Designing a minibinder for an archaeal Kae1-like protein

The target, an archaeal carbamoyltransferase Kae1-like domain-containing protein: MVGGDLATTYPLRMAAGVLYERDDFEKFLYSNEDKFPHGREEIDVVLKEARKRKGITTTSCGRILDAASALLGICTRRTYEGEPAMKLESHAAGGKSYGIKPEIEWSNVAILDTSYLMNWLWENRNRNSKNLAFSVEEYIAEGLAEIAVDYAKREHVKSVAVSGGCAYNEHIVKAIRRKVEASSLIFLLNEKVPAGDGGISFGQAIVADAKMR

The starting minibinder, 67 residues long: MSKKDKDDPILALSFDEKGEPYIFIALNEEDIEKLAKEILENPEKFGYVLIYIDGKLVVEKVKPKDN

Co-folded model of the target and the binder:
């Protein structure tokens, strides 16, 4: 774990990439310097790097969950794979959404705005943390579902499936299901990732052949 | 794909055992890695994918590996 993965290990760094221009966030970091392994000097470096790079140009959905976990004080240091997001899920259990609506930029690509989410979370940080955690998860789930529904409709596809493997976030899956079904599409919870074998072209050939039938 | 870019969900046009199309969303790191590997190794099984590249969800048509 050297240099390149510090944001993964200390997810508060991810929050700094989004929130670095906020004076109240800067004060928050210094008030919590004990949460950083190198204390104040680390915070100085993190803020300097964020300002130099003008923050994060992109934030992954997975990393934004980690950042939210850290910002809410649920898990500020990652000690194993998936820990911050898993603890966020546990903390969110039984919560209610504050109703933050997904912000999606529709252009040549679809972009779920996770920086908007992080800023909203910061601005609302003093509200009930269980509901904040729940709201963060709902935002991600509904945003992904809206994108999936849009592409399913464009392609005249009737079904949206989500992996049901170990450690899936039950709240996110249920929120995706709700959105998919509300759009008159079929929701499937698959435990298997599509897998190839010697005959994988068969599925695409069958679809083309069926249209000719 | 880089390790950090693979943390993002992947959406893929996929086919079930009856050949029916569906959109599959890989949400956790294990399934994301498995799906990414399947797309690279067996591209003919998928119609197209939506992959997070540098923070943007990009539609890519899956191309067959050989002639």
């Amino acid at each position: 774990m050297v240099g390149g993965d510090l944001a993964t290990t200390y997810p508060l760094r991810m929050a700094a990439g989004v929130l670095y221009e906020r004076d109240d966030f800067e004060k928050f970091l210094y008030s919590n310097e004990d949460k950083f392994p190198h204390g104040r000097e680390e915070i100085d470096v993190v803020l300097k790097e964020a300002r130099k790079r003008k923050g994060i140009t992109t934030t992954s959905c997975g990393r934004i969950l980690d950042a939210a976990s850290a910002l809410l004080g649920i898990c500020t240091r990652r000690t194993y794979e998936g820990e911050p997001a898993m603890k966020l899920e546990s903390h969110a259990a039984g919560g209610k959404s504050y109703g933050i609506k997904p912000e999606i930029e529709w252009s040549n690509v679809a972009i779920l705005d996770t920086s908007y989410l992080m800023n909203w979370l910061w601005e609302n940080r003093n509200r009930n943390s269980k509901n904040l955690a729940f709201s963060v998860e709902e935002y991600i789930a509904e945003g992904l579902a809206e994108i999936a529904v849009d592409y399913a409709k464009r392609e005249h596809v009737k079904s949206v499936a989500v992996s049901g493997g170990c450690a899936y976030n039950e709240h996110i899956v249920k929120a995706i299901r709700r959105k998919v079904e509300a759009s008159s599409l079929i929701f499937l919870l698959n435990e298997k990732v599509p897998a190839g074998d010697g005959g994988i072209s068969f599925g695409q050939a069958i679809v083309a052949d069926a249209k000719m039938r | 794909m880089s390790k950090k870019d693979k943390d993002d969900p992947i959406l893929a046009l996929s086919f079930d055992e009856k050949g029916e199309p569906y959109i599959f969303i890989a949400l956790n790191e294990e399934d994301i890695e498995k799906l990414a590997k399947e797309i690279l190794e067996n591209p003919e099984k998928f119609g197209y994918v939506l992959i997070y590249i540098d923070g943007k969800l990009v539609v890519e048509k899956v191309k067959p590996k050989d002639n």

The site centers on a target strand, S159 to S163, which pairs with the binder's second strand. On one side lies a helix bearing target L144, I147, A148 and Y151, and on the other the target loop from E191 to G196. Every structure and outcome here comes from computation, and none from measurement.

We begin with L to M at position 11 and E to D at position 29, and the candidate ranks better. In the binder's first strand, L11 rests on target A148, while the longer, flexible methionine also reaches L144 and I147. In the binder's helix, the shorter D29 stops packing on target E81, though their negative charges remain close. Either substitution could be responsible, and both enter the working design.

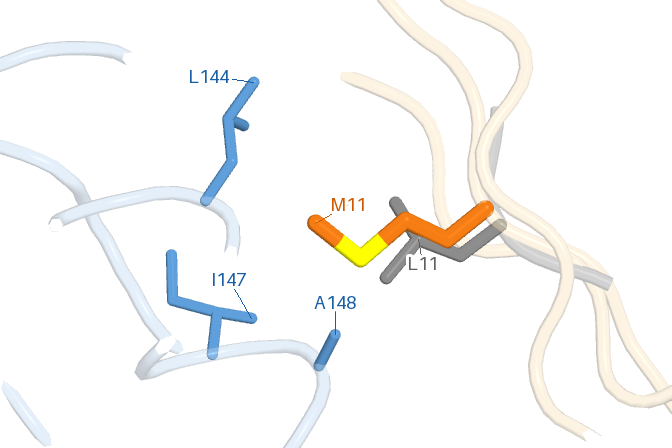
L to M at position 11 beside target L144, I147 and A148, with the old side chain gray, the new one orange and target residues blue. The close-ups each come from a single predicted structure, whose polar contacts are dashed; the description keeps to bonds found in a majority of the models.

With D to N at loop position 8, computed binding goes up. The neutral amide gives up a hydrogen bond to target S60 and finds no steady partner, so the explanation may lie in the accompanying shift of pose. Binder F24 gains target E191 and K192, the backbone of binder L27 bonds to target S163, and binder D7 leaves the like charge of target E81, although some packing is lost elsewhere. N8 is carried forward.

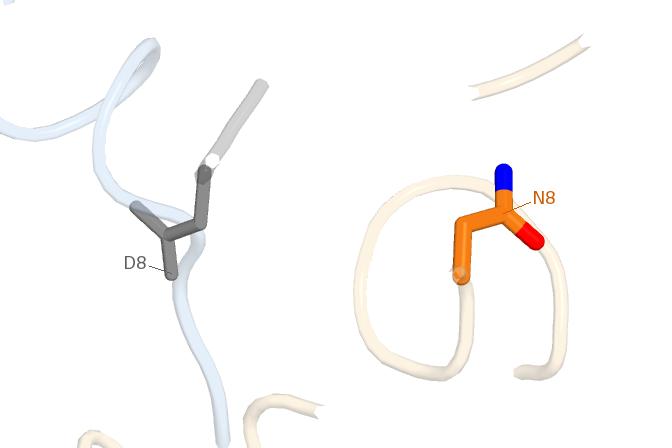
D to N at position 8, with the old binder laid onto the new pose and no target residue near enough to draw.

Next comes N to H at loop position 42, which ranks about the same. The asparagine has no stable contact by now, and the histidine ring settles against target G196. That extra touch apparently adds little, and N42 stays.

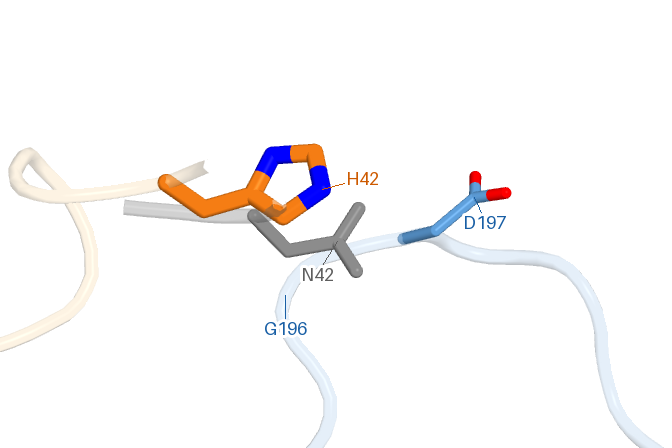
N to H at position 42, with target G196 and D197.

Combining E to S at position 17, K to R at position 45 and I to L at position 53 leaves computed binding essentially level. Serine gives up packing on target I200 and only grazes F202. Arginine stays positive and trades a hydrogen bond to the target backbone at G196 for one at A195, while leucine just brushes target T57. Small effects may cancel, and none of these is kept.

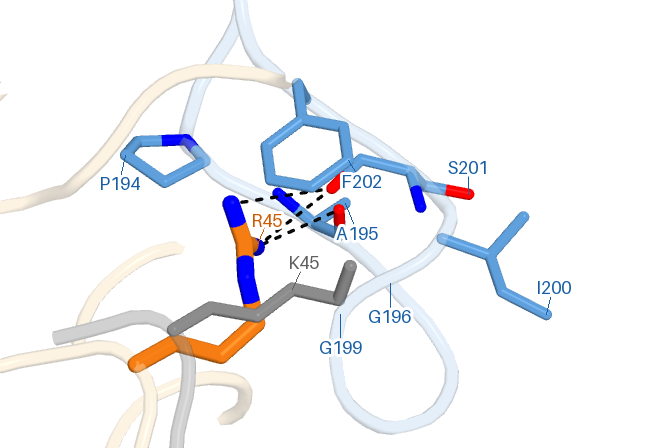
K to R at position 45, with the target loop around A195 and G196.

F to V at position 24, together with K to I at position 45, is predicted to weaken binding. From the binder's second strand, F24 spreads over target A161, S163 and E191 through P194, whereas the small valine scarcely reaches A161 and S163. Isoleucine packs on target F202 and I206, but its side chain cannot replace the lysine's hydrogen bond to G196. The pose shifts, and binder L27 loses its bond to target S163. The missing ring is a plausible cause, though not an isolated one.

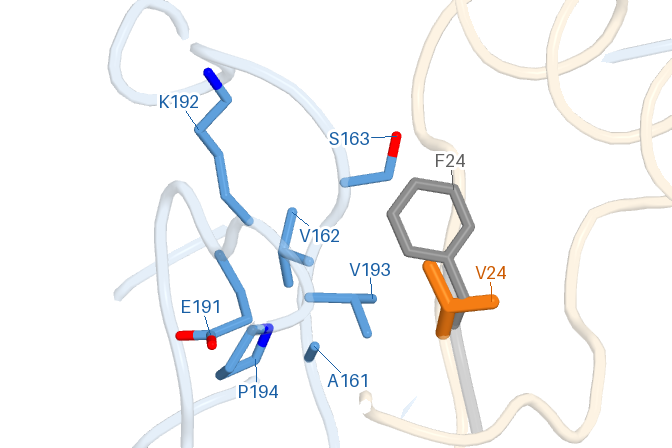
F to V at position 24, with target A161 to S163 and E191 to P194.

Now take I to T at position 10, P to G at position 21 and E to P at position 38. This candidate is far inferior by the score. Threonine loses the contact with target C61, and glycine keeps little of the proline's hold on target V157. E38 packs on target P194 and A195 and hydrogen-bonds to the G196 backbone, but proline only packs on G196. It may also distort the binder's helix, and the pose moves.

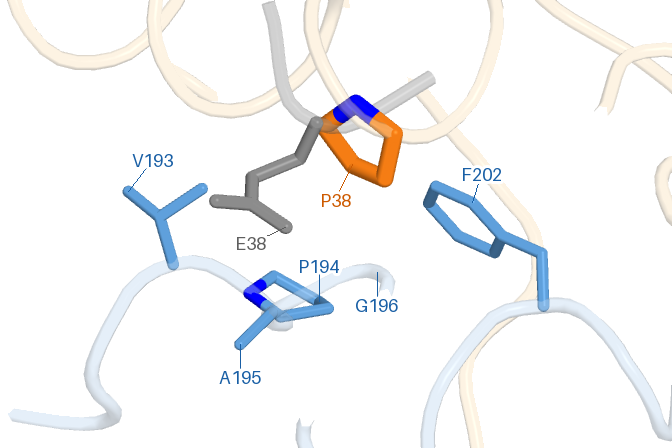
E to P at position 38, with target V193 to G196 and F202.

For M to S at position 11, L to W at position 27 and Y to F at position 48, computed binding goes down sharply. No reliable complex is predicted, so we can reason only from the old contacts. Serine is too small to cover the target helix as M11 does, and tryptophan may crowd the spot where L27 meets target V162. Phenylalanine removes a hydroxyl from a side chain lying against target E155.

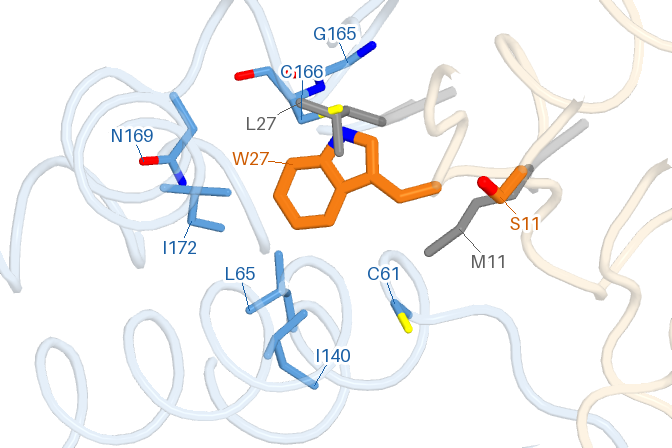
L to W at position 27 and M to S at position 11, with nearby target residues including C61, C166 and I172.

E to Y at position 17, I to V at position 25 and L to I at position 50 together rank much worse, with no trustworthy binding arrangement. I25 is central, packing on target V160 and V162 while its backbone pairs with A161 and S163, so shortening it could leave a gap. But E17, on target I200, and L50, at the edge of target I147, change too, and the cause remains open.

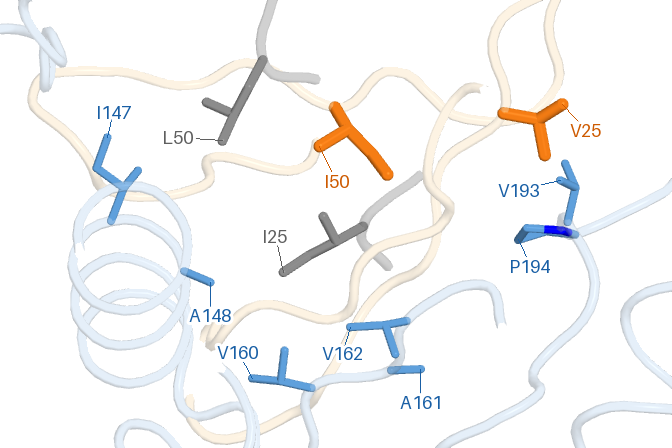
I to V at position 25 and L to I at position 50, laid onto the earlier pose, with target I147, A148 and V160 to V162.

Pairing E to R at position 20 with E to T at position 38 is predicted to weaken binding greatly. Neither side chain at 20 holds a steady target contact. The short threonine only skims target P194 to G196, without the glutamate's hydrogen bond, and a salt bridge from binder D7 to target R63 in the shifted pose fails to compensate. Both replacements of E38 thus suggest that its reach matters, although neither is tested alone.

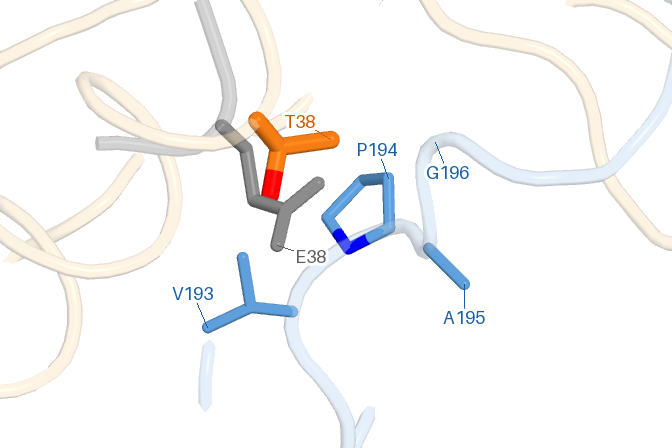
E to T at position 38, with target V193 to G196.

L to I at position 57, in the fourth strand, makes no real difference to the score. Isoleucine packs on target L112, which leucine only grazes. Meanwhile binder F24 and I25 gain some contacts and lose others, including a backbone bond to target S163. The trade looks even, and L57 remains.

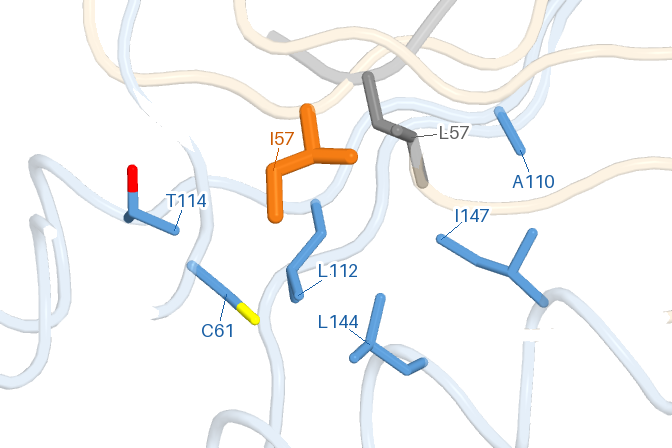
L to I at position 57, with target A110, L112, T114 and their neighbors.

D to L at loop position 54 ranks worse. Aspartate lightly touches target T57, and leucine is just as loosely against T58, so local contacts explain little. Leucine may suit this loop's shape less well. The pose shifts, separating binder S14, I23 and F24 from target P194, V160 and E191, respectively.

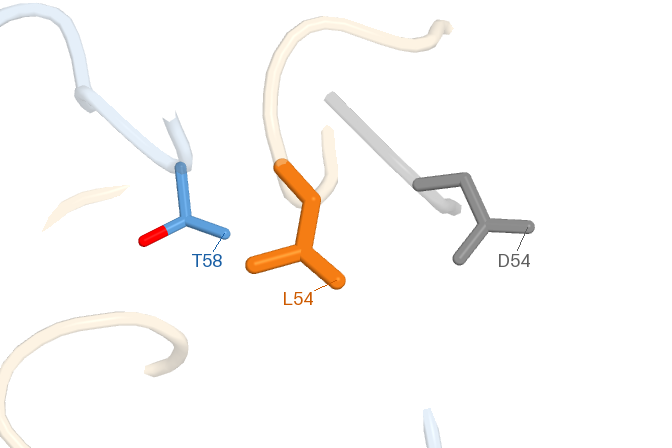
D to L at position 54 near target T58, with the old binder laid onto the new pose.

When we combine D to Q at position 16, L to M at position 27 and D to Y at position 54, computed binding goes down steeply. The model cannot place the binder with confidence. D16 has no regular partner, but L27 sits on target V162, and position 54 has already proved sensitive by itself. Either of those loop substitutions could contribute.

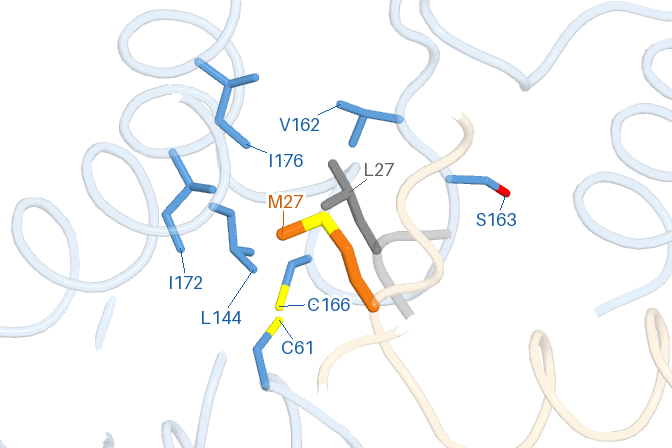
L to M at position 27, with target V162, S163, C166 and I172 among the residues drawn.

The candidate with E to L at position 17, K to Q at position 18 and E to P at position 20 is much inferior by the score. Its docking is uncertain, and the old contacts say little, since only E17 packs on the target, at I200. Removing these charges, or putting proline into the second strand, might disturb the binder's own hairpin.

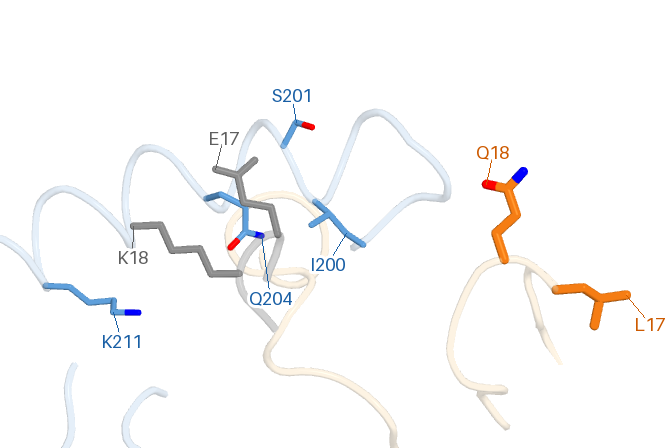
E to L at position 17 and K to Q at position 18, laid onto the earlier pose, with target I200, S201, Q204 and K211.

E to I at position 20 with Y to D at position 22 also ranks far worse, yielding no dependable complex. Y22 lies across target S159, A161 and P194, a mostly nonpolar patch where a short, charged aspartate is probably a poor fit. Still, every candidate that replaces E20 fares badly, so that substitution may matter despite E20's lack of steady contacts.

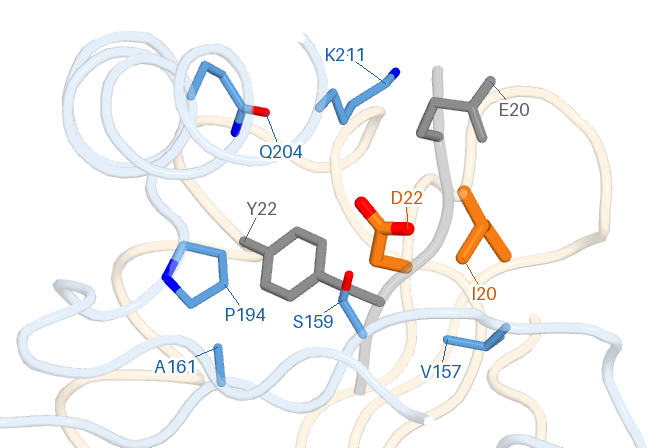
Y to D at position 22 and E to I at position 20, laid onto the earlier pose, with target residues including S159, A161 and P194.

S to V at position 14, L to F at position 50 and Y to F at position 52 are together predicted to strengthen binding substantially. Valine keeps the first strand's contact with target P194 and makes it more hydrophobic. In the third strand, L50 hardly reaches target I147, whereas F50 packs on both I147 and Y151. F52 retains target T114 and exchanges T59 for C61. Binder L13 and I25 also gain target V157 and I176. Fuller nonpolar packing is a likely explanation, with credit shared among the substitutions, and all are kept.

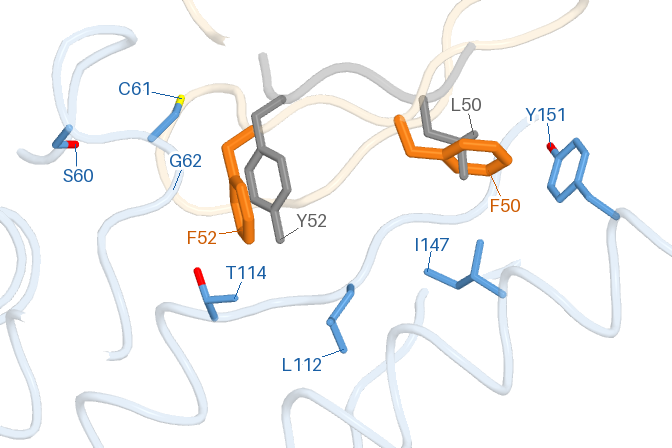
Y to F at position 52 and L to F at position 50, with target residues including C61, T114, I147 and Y151.

This is the best design overall. It carries N8, M11, V14, D29, F50 and F52, ranks far better than the start, and has a confidently predicted interface.

Its sequence: MSKKDKDNPIMALVFDEKGEPYIFIALNDEDIEKLAKEILENPEKFGYVFIFIDGKLVVEKVKPKDN

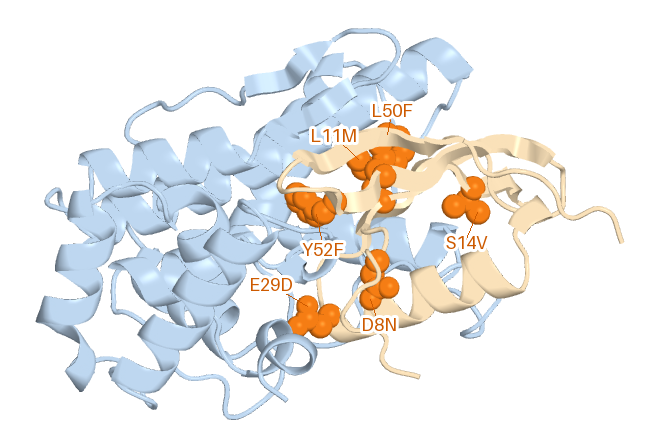
The final complex, with the target pale blue, the binder pale orange and the side chains that differ from the start as orange spheres.

So what does this target want? The predictions favor a binder strand whose backbone pairs with target S159 to S163, with hydrophobic I23 and I25 on one face, the large F24 ring on the other, and Y22 and L27 retained alongside. They favor ample nonpolar side chains around the target helix, as in binder M11 and F50, with F52 toward target C61 and V14 on P194. The long binder E38 appears to suit target P194 and A195, and neutral asparagine is preferred to aspartate at binder position 8.

The predictions argue against leucine at binder position 54. More tentatively, since these substitutions come in groups, they discourage shrinking binder residues 11, 24, 25 or 38, putting a negative charge at 22, replacing E20 or L27, and introducing proline into the binder's helix or pairing strand.